Q: The target is regulatory protein RecX from Gilvimarinus; the sequence may be one domain of it.
Target sequence: MDTDITPEQLTAKIRNSALGSLTRREHSAYELRQKLMQKFADPQRVDETLAWVCELGYVNDERYAGMFVRSAIAKGRGPERIDRELQQKGVASTLIADALAASEADWLSLAEDVLKRKFPRPAVDYKEKAKRMRFLQYRGFSIAHINDLMW
Starting nanobody, numbered straight along the chain: QVQLQESGGGLVQAGGSLRLSCAASGQTFSRYAFGWFRQAPGKEREFVALIETDGDETYYADSVQGRFTISRDNAETTVYLQMNSLKPEDTAVYYCAAKLSDSKSLTMDSWYWGQGTQVTVSS

In silico complex, binder last:
Amino acid sequence: MDTDITPEQLTAKIRNSALGSLTRREHSAYELRQKLMQKFADPQRVDETLAWVCELGYVNDERYAGMFVRSAIAKGRGPERIDRELQQKGVASTLIADALAASEADWLSLAEDVLKRKFPRPAVDYKEKAKRMRFLQYRGFSIAHINDLMW
Amino acid sequence: QVQLQESGGGLVQAGGSLRLSCAASGQTFSRYAFGWFRQAPGKEREFVALIETDGDETYYADSVQGRFTISRDNAETTVYLQMNSLKPEDTAVYYCAAKLSDSKSLTMDSWYWGQGTQVTVSS
């Protein structure tokens, strides 16, 4: 549709949409870009808006990753799942690694806690143990930690 | 901690105008960015307008762009929301909010909130 919106009016609309999203929750830069691209077919102005909110500090992938890791730990998720999910949010690999390290999580202890809450009774056979290993793997715990708990 | 007191809410007919005021207590008024948010019954609180510390940068939700104007008066330590061409959809409790300009987040927990003032727009 051809519109009477000036380039300056379009920039203001994109900026206002970005701020509206950011008041509701934190976003990664990639996540916000995707959201704005769904509403505005103007990649250049969307990218300029992203640069602007990043410069102001309203978008910060380092802060986003830290928040994501803390939330994921509280939900009983392991580091391999956290890594995949943050990659899907477009967060740089170095920032993911930094956020996981900064959490100082004891992943083995977390896996044990998660396991005991889901399966409070001891495993009675190898079939039950296999089921529990798949559950912990789905939660994103490493094979090394899962083996330490099972064996 | 900054304290905020809204006033100016009320009942108005569609197409009408209303001006909300937010008195801020504190000698650091110039260090704050201010916003207006609103919450309709059964809905989450939503962003309406933002004014930065120097007053030259203002931002608006799409639904109010061109109809609402946020402004600030540093001498009176007061923030305003001029609401024109009001619609029934604008009916909500309106909240004044303040955040320190060096805060890095816009999420709801980054703001200090007023008590709210009811705006009702009748058909």
Every structure and every verdict on binding here is computed; nothing has been measured at the bench.

The starting nanobody is the first reference, meaning the best design so far. If Y59→D + K99→R + S103→Q + K104→R were made, would the result be predicted a stronger or weaker binder? In the reference, Y59 in CDR2 lies against the target's L19 and W52. The others are in CDR3: K99 just grazes the target's Y58, S103 has no steady contact, and K104 gives a backbone hydrogen bond to the target's R63.

A: Weaker, and by a wide margin in the predictions. The variant's modelled placement on the target is not reliable, so no new contacts can be read for any of the four. Y59→D is a plausible culprit, since it puts an acid where an aromatic ring met L19 and W52, but the replacements came together and none can be blamed alone. The starting design remains the reference.

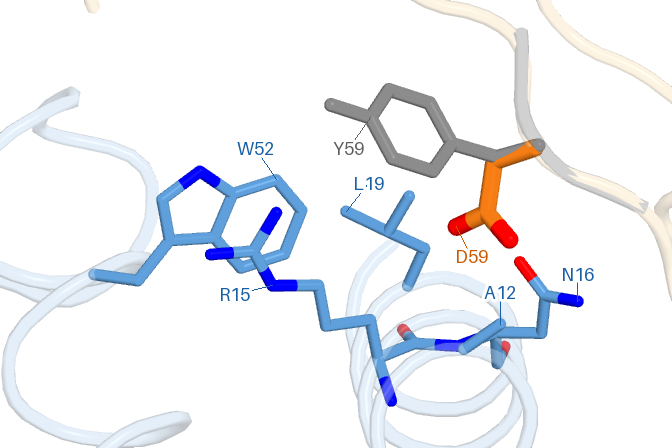
Close-up of Y59→D, laid onto the earlier design's pose, with the old side chain gray, the new one orange and the target's residues, including L19 and W52, blue. These views use one predicted model apiece and draw its polar contacts as dashes; the discussion ignores those that don't recur across predictions.

Q: What is the expected binding outcome of K99→E + S105→L + L106→V + T107→S relative to the reference? All four are in CDR3. K99 grazes the target's Y58, S105 hydrogen-bonds to its E26, L106 nestles against its L22, T23 and Y58, and T107 rests on its R25 and E26.

A: Likely impaired, with a large predicted drop. Again the model cannot settle how the variant sits, so the fate of each contact is unknown. One possible reason is that S105→L gives up a polar partner for E26, though three neighbors changed with it. The reference is unchanged.

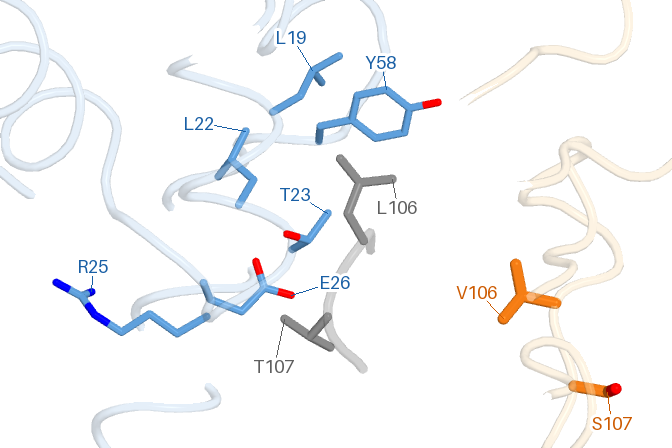
Close-up of T107→S and L106→V, laid onto the earlier design's pose, with target residues including L22, T23, R25, E26 and Y58.

Q: Does predicted binding get worse or better with the E52→R variant? E52 is in CDR2 and hydrogen-bonds to the target's Y58.

A: Better, most likely. R52 keeps a hydrogen bond to Y58 and also lies against the target's L56, while framework residue F47 loses its contact with the target's G20. The longer arginine side chain probably helps by offering more surface to L56 without giving up Y58. This was a single replacement, so the predicted gain belongs to it. The variant with R52 becomes the new reference.

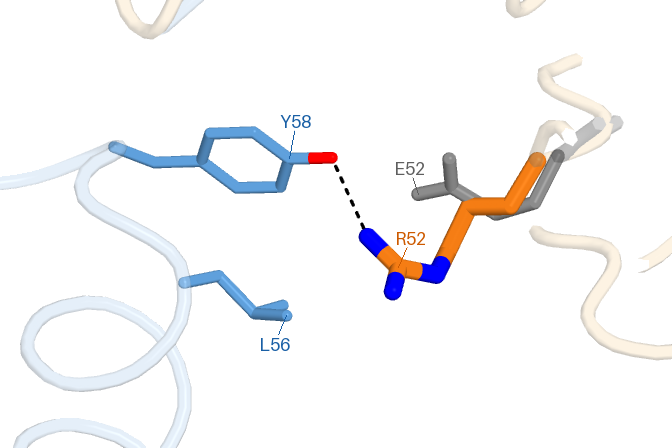
Close-up of E52→R with the target's L56 and Y58.

Q: Imagine a version of this binder that differs from the reference only by T107→G. How would its predicted affinity compare? T107, in CDR3, sits against the target's R25 and E26.

A: Much lower than the reference, according to the predictions. No dependable placement comes out of the model, so G107 has no contacts to report. Glycine has no side chain, which probably leaves nothing to cover R25 and E26. With only one change, the predicted loss can be assigned to this position. The reference stays as it was.

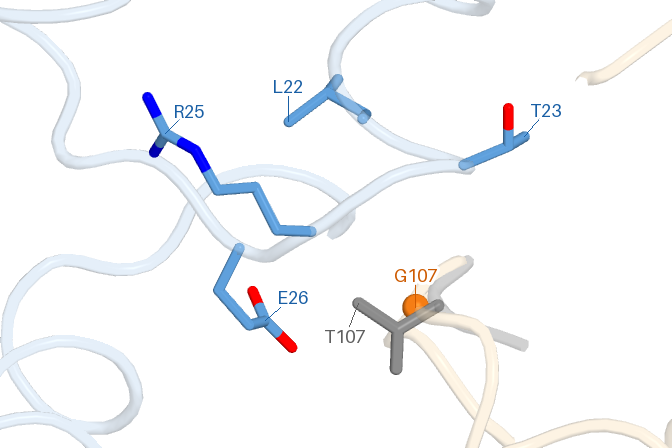
Close-up of T107→G with the target's L22, T23, R25 and E26.

Q: If L50→N were made, would the result be predicted a stronger or weaker binder? L50 is in CDR2 and makes only light contact with the target's L19.

A: Weaker, with a large predicted loss. The modelled pose is too uncertain to show what N50 touches. Asparagine is polar where leucine was greasy, a likely mismatch beside L19. The loss is bigger than such a light contact would suggest, and the contacts alone don't explain its size. The reference is kept.

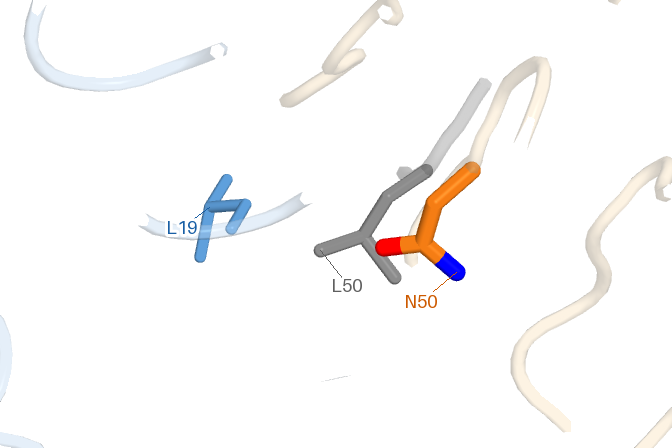
Close-up of L50→N with the target's L19.

Q: What is the expected binding outcome of A33→N + D102→S + S103→I + D109→E relative to the reference? A33 is in CDR1, the other three in CDR3, and none has a steady contact with the target.

A: Likely improved. N33 now brushes the target's Y58; S102, I103 and E109 still have no steady contact. So slight a new touch hardly accounts for the predicted gain, and the four replacements cannot be separated. All four are carried forward in the new reference.

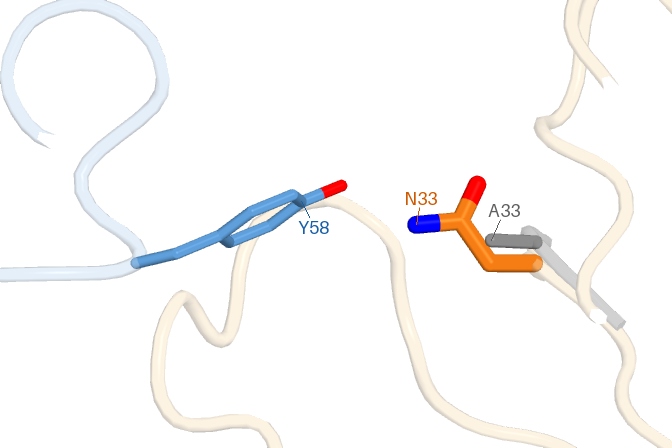
Close-up of A33→N with the target's Y58.

Q: Does predicted binding get worse or better with the G55→D variant? G55 is in CDR2 and has no steady contact with the target.

A: Most likely neither. D55 has no steady contact either, which fits a prediction of roughly unchanged binding: the new acidic side chain meets nothing on the target. The replacement is not adopted, and the reference still has G55.

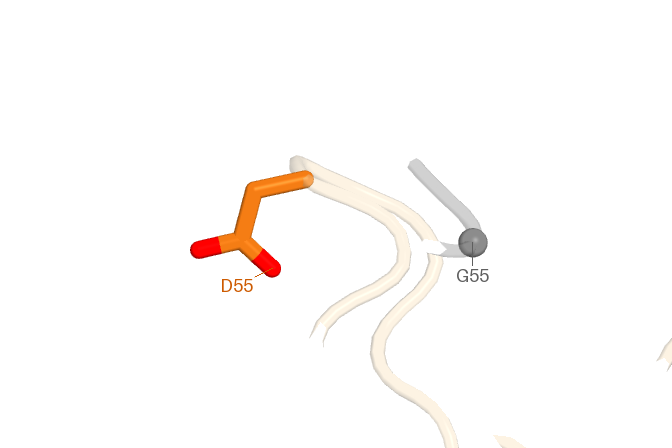
Close-up of G55→D, with the old binder laid onto the new pose and no target residue close enough to be drawn.

Q: Imagine a version that differs from the reference only by N33→D + R52→E + T53→A + T107→P. How would its predicted affinity compare? N33 in CDR1 brushes the target's Y58, R52 in CDR2 hydrogen-bonds to Y58, T53 in CDR2 has no steady contact, and T107 in CDR3 rests on the target's R25 and E26.

A: Lower than the reference, by the predictions. D33 loses its touch on Y58, E52 still hydrogen-bonds to Y58, A53 remains without contact, and P107 still covers R25 and E26. R52→E may contribute, because it undoes the replacement that was predicted to help by itself. The other three changes leave that unproven. The reference does not move.

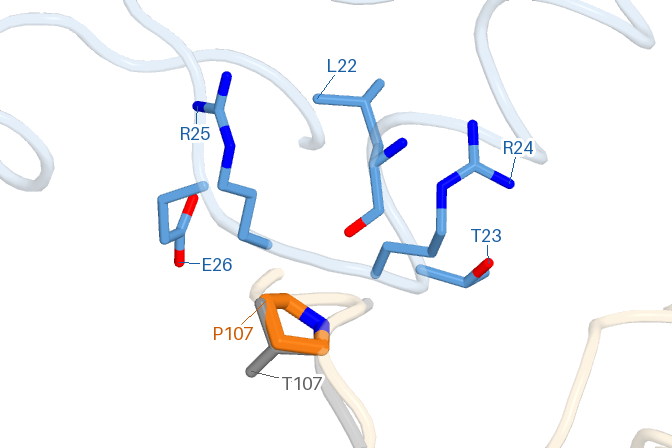
Close-up of T107→P with the target's L22, T23, R24, R25 and E26.

Q: If G55→D + E57→S + K99→L + S110→N were made, would the result be predicted a stronger or weaker binder? G55 and E57 are in CDR2, K99 and S110 in CDR3. None has a steady contact with the target in the reference.

A: Stronger, as predicted. Yet D55, S57, L99 and N110 make no steady contact either, so the interface does not explain the gain. G55→D made little difference when tried alone on this same reference, so it is unlikely to account for the result by itself. The share of the other three remains open. The variant becomes the new reference, with all four replacements.

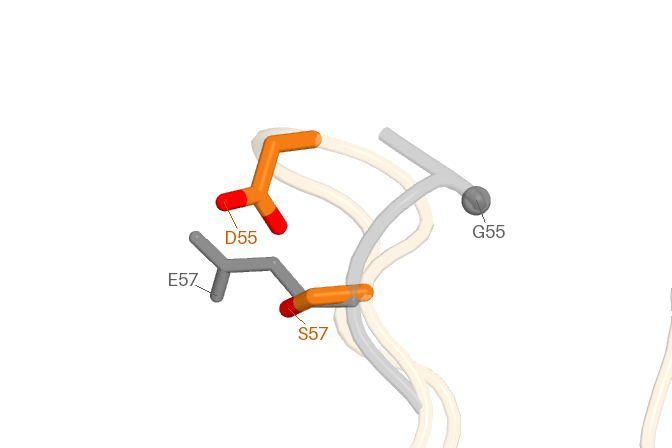
Close-up of G55→D and E57→S, with the old binder laid onto the new pose and no target residue close enough to be drawn.

Q: What is the expected binding outcome of R52→N + Y59→E + L106→H + T107→R relative to the reference? In CDR2, R52 lies along the target's L56 and hydrogen-bonds to its Y58, while Y59 covers L19 and W52. In CDR3, L106 meets L22, T23 and Y58, and T107 meets R25 and E26.

A: Likely impaired, and severely so. The model gives no trustworthy position for the variant, so the new side chains' contacts are unknown. Y59→E would set a charge against L19 and W52, a probable source of trouble, but four contact residues changed at once and the loss cannot be divided among them. The reference stands.

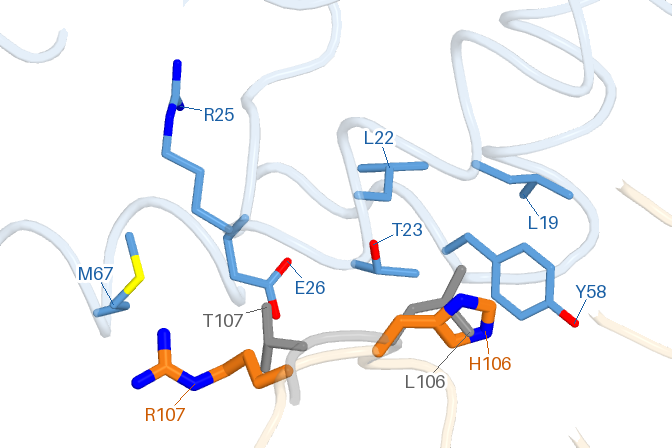
Close-up of T107→R and L106→H, laid onto the earlier design's pose, with target residues including L22, T23, R25, E26 and Y58.

Q: Does predicted binding get worse or better with the R52→E + S102→D + I103→S + E109→D variant? R52 in CDR2 contacts the target's L56 and Y58; S102, I103 and E109, all in CDR3, have no steady contact.

A: Worse, most likely, and by a large amount. This time the contacts can be read. E52 only skims Y58 and no longer reaches L56; S103 grazes Y58; D102 and D109 touch nothing steadily. K104 gains a backbone hydrogen bond to the target's R63, which does not rescue the prediction. Losing the arginine's hold on L56 and Y58 is a likely factor, but the three CDR3 changes may matter too. The reference is retained.

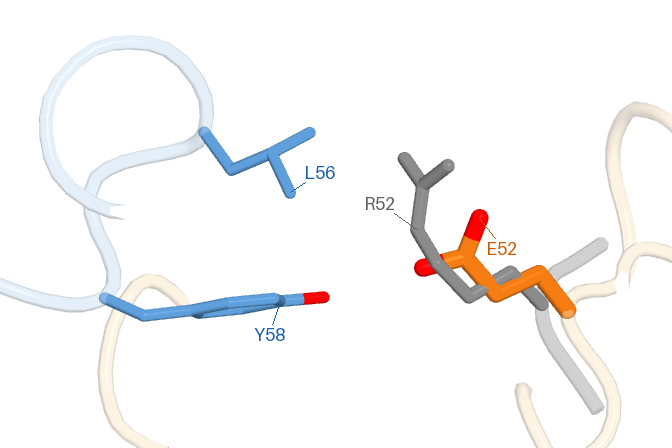
Close-up of R52→E with the target's L56 and Y58.

Q: Imagine a version that differs from the reference only by L50→E + Y59→N + S105→D + L106→P. How would its predicted affinity compare? In CDR2, L50 lightly touches the target's L19 and Y59 covers L19 and W52. In CDR3, S105 hydrogen-bonds to E26 and rests on R63, and L106 meets L22, T23 and Y58.

A: Far lower than the reference, on the predictions. The complex is not modelled with any certainty, so what replaces those contacts is unclear. L50→E places a charge beside greasy L19, where polar asparagine was already predicted to do badly. That is only one suspect among four. The reference does not change.

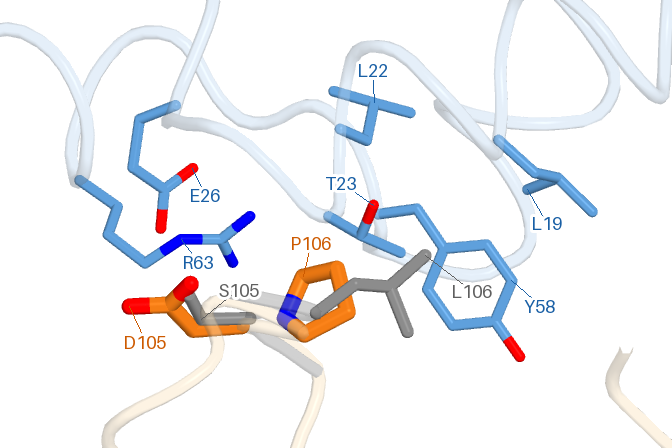
Close-up of L106→P and S105→D, laid onto the earlier design's pose, with target residues including L22, T23, E26, Y58 and R63.

Q: If L106→F were made, would the result be predicted a stronger or weaker binder? L106, in CDR3, fits against the target's L22, T23 and Y58.

A: Weaker, as predicted, though the variant still has a readable interface. F106 keeps L22, T23 and Y58 and adds L19, and K104 now leans on Y58. In exchange, R52 leaves L56, framework residue D62 loses a salt bridge with the target's K13, and M108 loses a backbone-to-backbone hydrogen bond with T23. The bulkier ring probably fits only by disturbing its surroundings, so more contact at one residue does not mean a better interface. L106 stays in the reference.

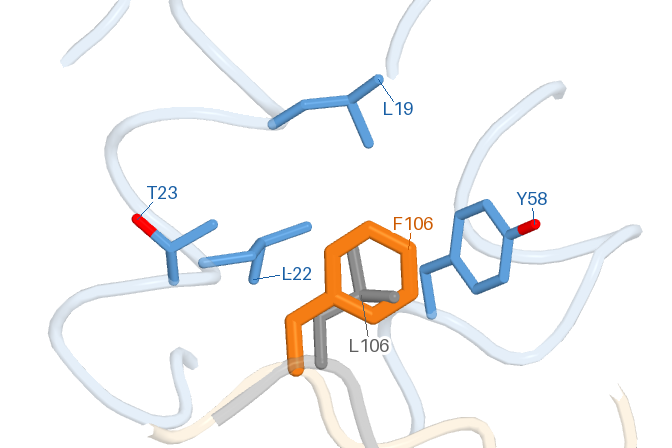
Close-up of L106→F with the target's L19, L22, T23 and Y58.

Q: What is the expected binding outcome of Y59→K relative to the reference? Y59, in CDR2, lies against the target's L19 and W52.

A: Likely impaired, by a large margin. The predicted placement is unreliable, and K59 has no contacts that can be trusted. Lysine swaps an aromatic ring for a charged chain, likely a poor match for L19 and W52. Because nothing else changed, this result ties a large predicted loss to position 59 itself. The reference remains.

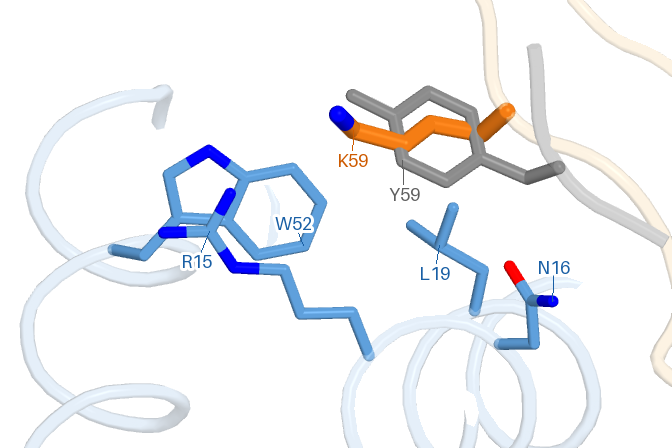
Close-up of Y59→K with the target's R15, N16, L19 and W52.

Q: Does predicted binding get worse or better with the L50→V variant? L50, in CDR2, lightly touches the target's L19.

A: Most likely neither. V50 makes the same light contact with L19, although F47 loses its contact with the target's T23. Valine is smaller than leucine but still greasy, which probably explains why it is tolerated where asparagine was not. With no predicted gain, the reference keeps L50.

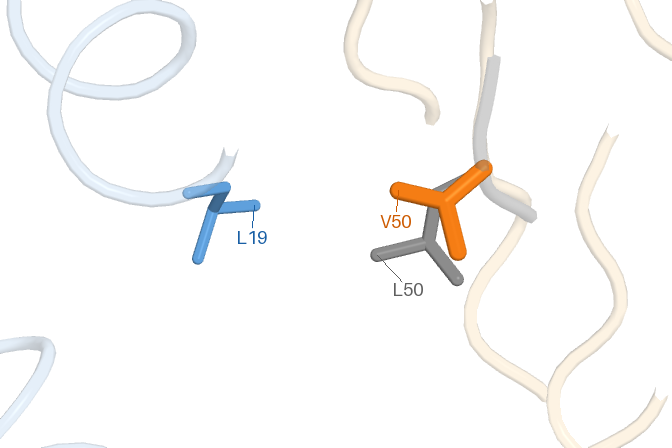
Close-up of L50→V with the target's L19.

Q: Imagine a version that differs from the reference only by N33→A + Y59→M + L106→N + T107→K. How would its predicted affinity compare? N33 in CDR1 brushes the target's Y58, and Y59 in CDR2 covers L19 and W52. In CDR3, L106 meets L22, T23 and Y58, while T107 meets R25 and E26.

A: Much lower than the reference, as modelled. The pose is too doubtful to say what the new residues touch. L106→N puts a polar group next to L22, which may hurt, but the other replacements could be just as responsible. The reference holds.

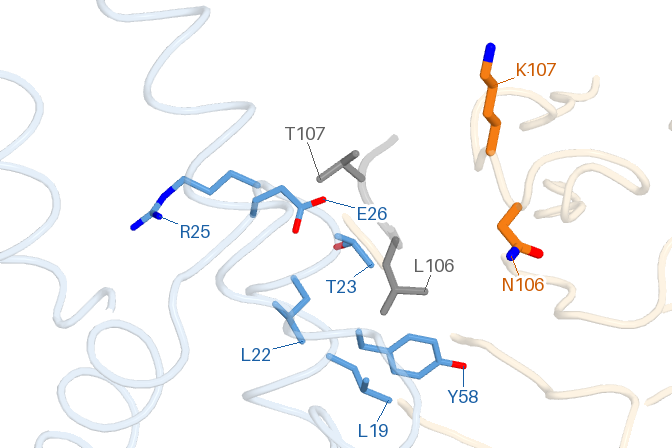
Close-up of L106→N and T107→K, laid onto the earlier design's pose, with target residues including L22, T23, R25, E26 and Y58.

Q: If N33→L + R52→Y + K104→S + L106→E were made, would the result be predicted a stronger or weaker binder? N33 in CDR1 brushes the target's Y58, and R52 in CDR2 contacts L56 and Y58. In CDR3, K104 rests on G57 and L106 meets L22, T23 and Y58.

A: Weaker, with a large predicted loss. No firm placement emerges, so none of the new contacts can be described. L106→E would bring a charge to a spot beside L22 that leucine fills with a greasy side chain, a likely problem, though not separable from the other three. The reference is unchanged.

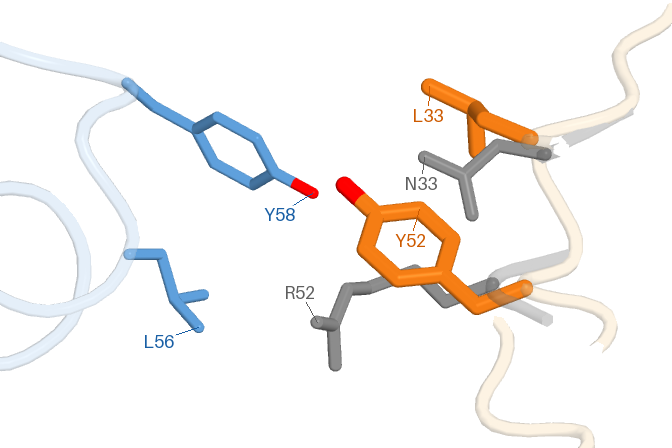
Close-up of R52→Y and N33→L, laid onto the earlier design's pose, with the target's L56 and Y58.

Q: Which design is the overall best, and how does it compare with the start?

A: It is the reference set by G55→D + E57→S + K99→L + S110→N, which also carries E52→R and A33→N + D102→S + S103→I + D109→E. It is predicted to bind far better than the starting nanobody; whether it really binds is unknown.
Final sequence: QVQLQESGGGLVQAGGSLRLSCAASGQTFSRYNFGWFRQAPGKEREFVALIRTDDDSTYYADSVQGRFTISRDNAETTVYLQMNSLKPEDTAVYYCAALLSSIKSLTMENWYWGQGTQVTVSS

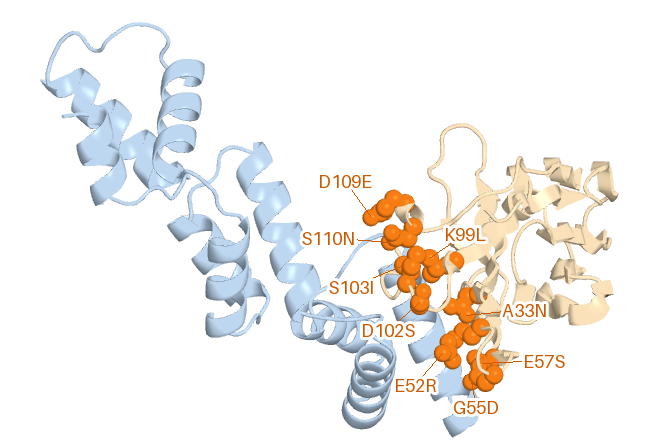
The whole final complex, with the target pale blue, the binder pale orange and the side chains that differ from the start shown as orange spheres.

Q: What does this target want from a binder?

A: The predictions favor an aromatic side chain at 59, against the target's L19 and W52. Lysine there fails alone, and every group containing another replacement of Y59 also does badly. Position 50, beside L19, favors a modest greasy side chain: leucine and valine look equivalent, while asparagine costs a great deal.

At 106, leucine suits L22, T23 and Y58. Phenylalanine alone is predicted worse despite touching more, and the smaller, polar or charged replacements appear only in losing groups. At 107, threonine covers R25 and E26, and stripping it to glycine is heavily penalized. Proline keeps those contacts but comes in a group predicted worse, so its own effect is unclear.

At 52, a long, positively charged arginine is favored for reaching both L56 and Y58; glutamate is the weaker choice in the direct comparison. A small polar serine at 105 serves E26 and R63, though its replacements were never tried alone. Framework contacts add support: F37 and F47 on T23, Y60 and Q65 to N16, and D62 to K13. None of these was itself replaced, so they are best preserved rather than ranked.

The changes at 33, 55, 57, 99, 102, 103, 109 and 110 came with predicted gains only as groups, and the contacts explain little of their benefit. What the predictions advise against is polar or charged side chains beside L19, an emptied position 107, and extra bulk at 106 that unsettles its neighbors.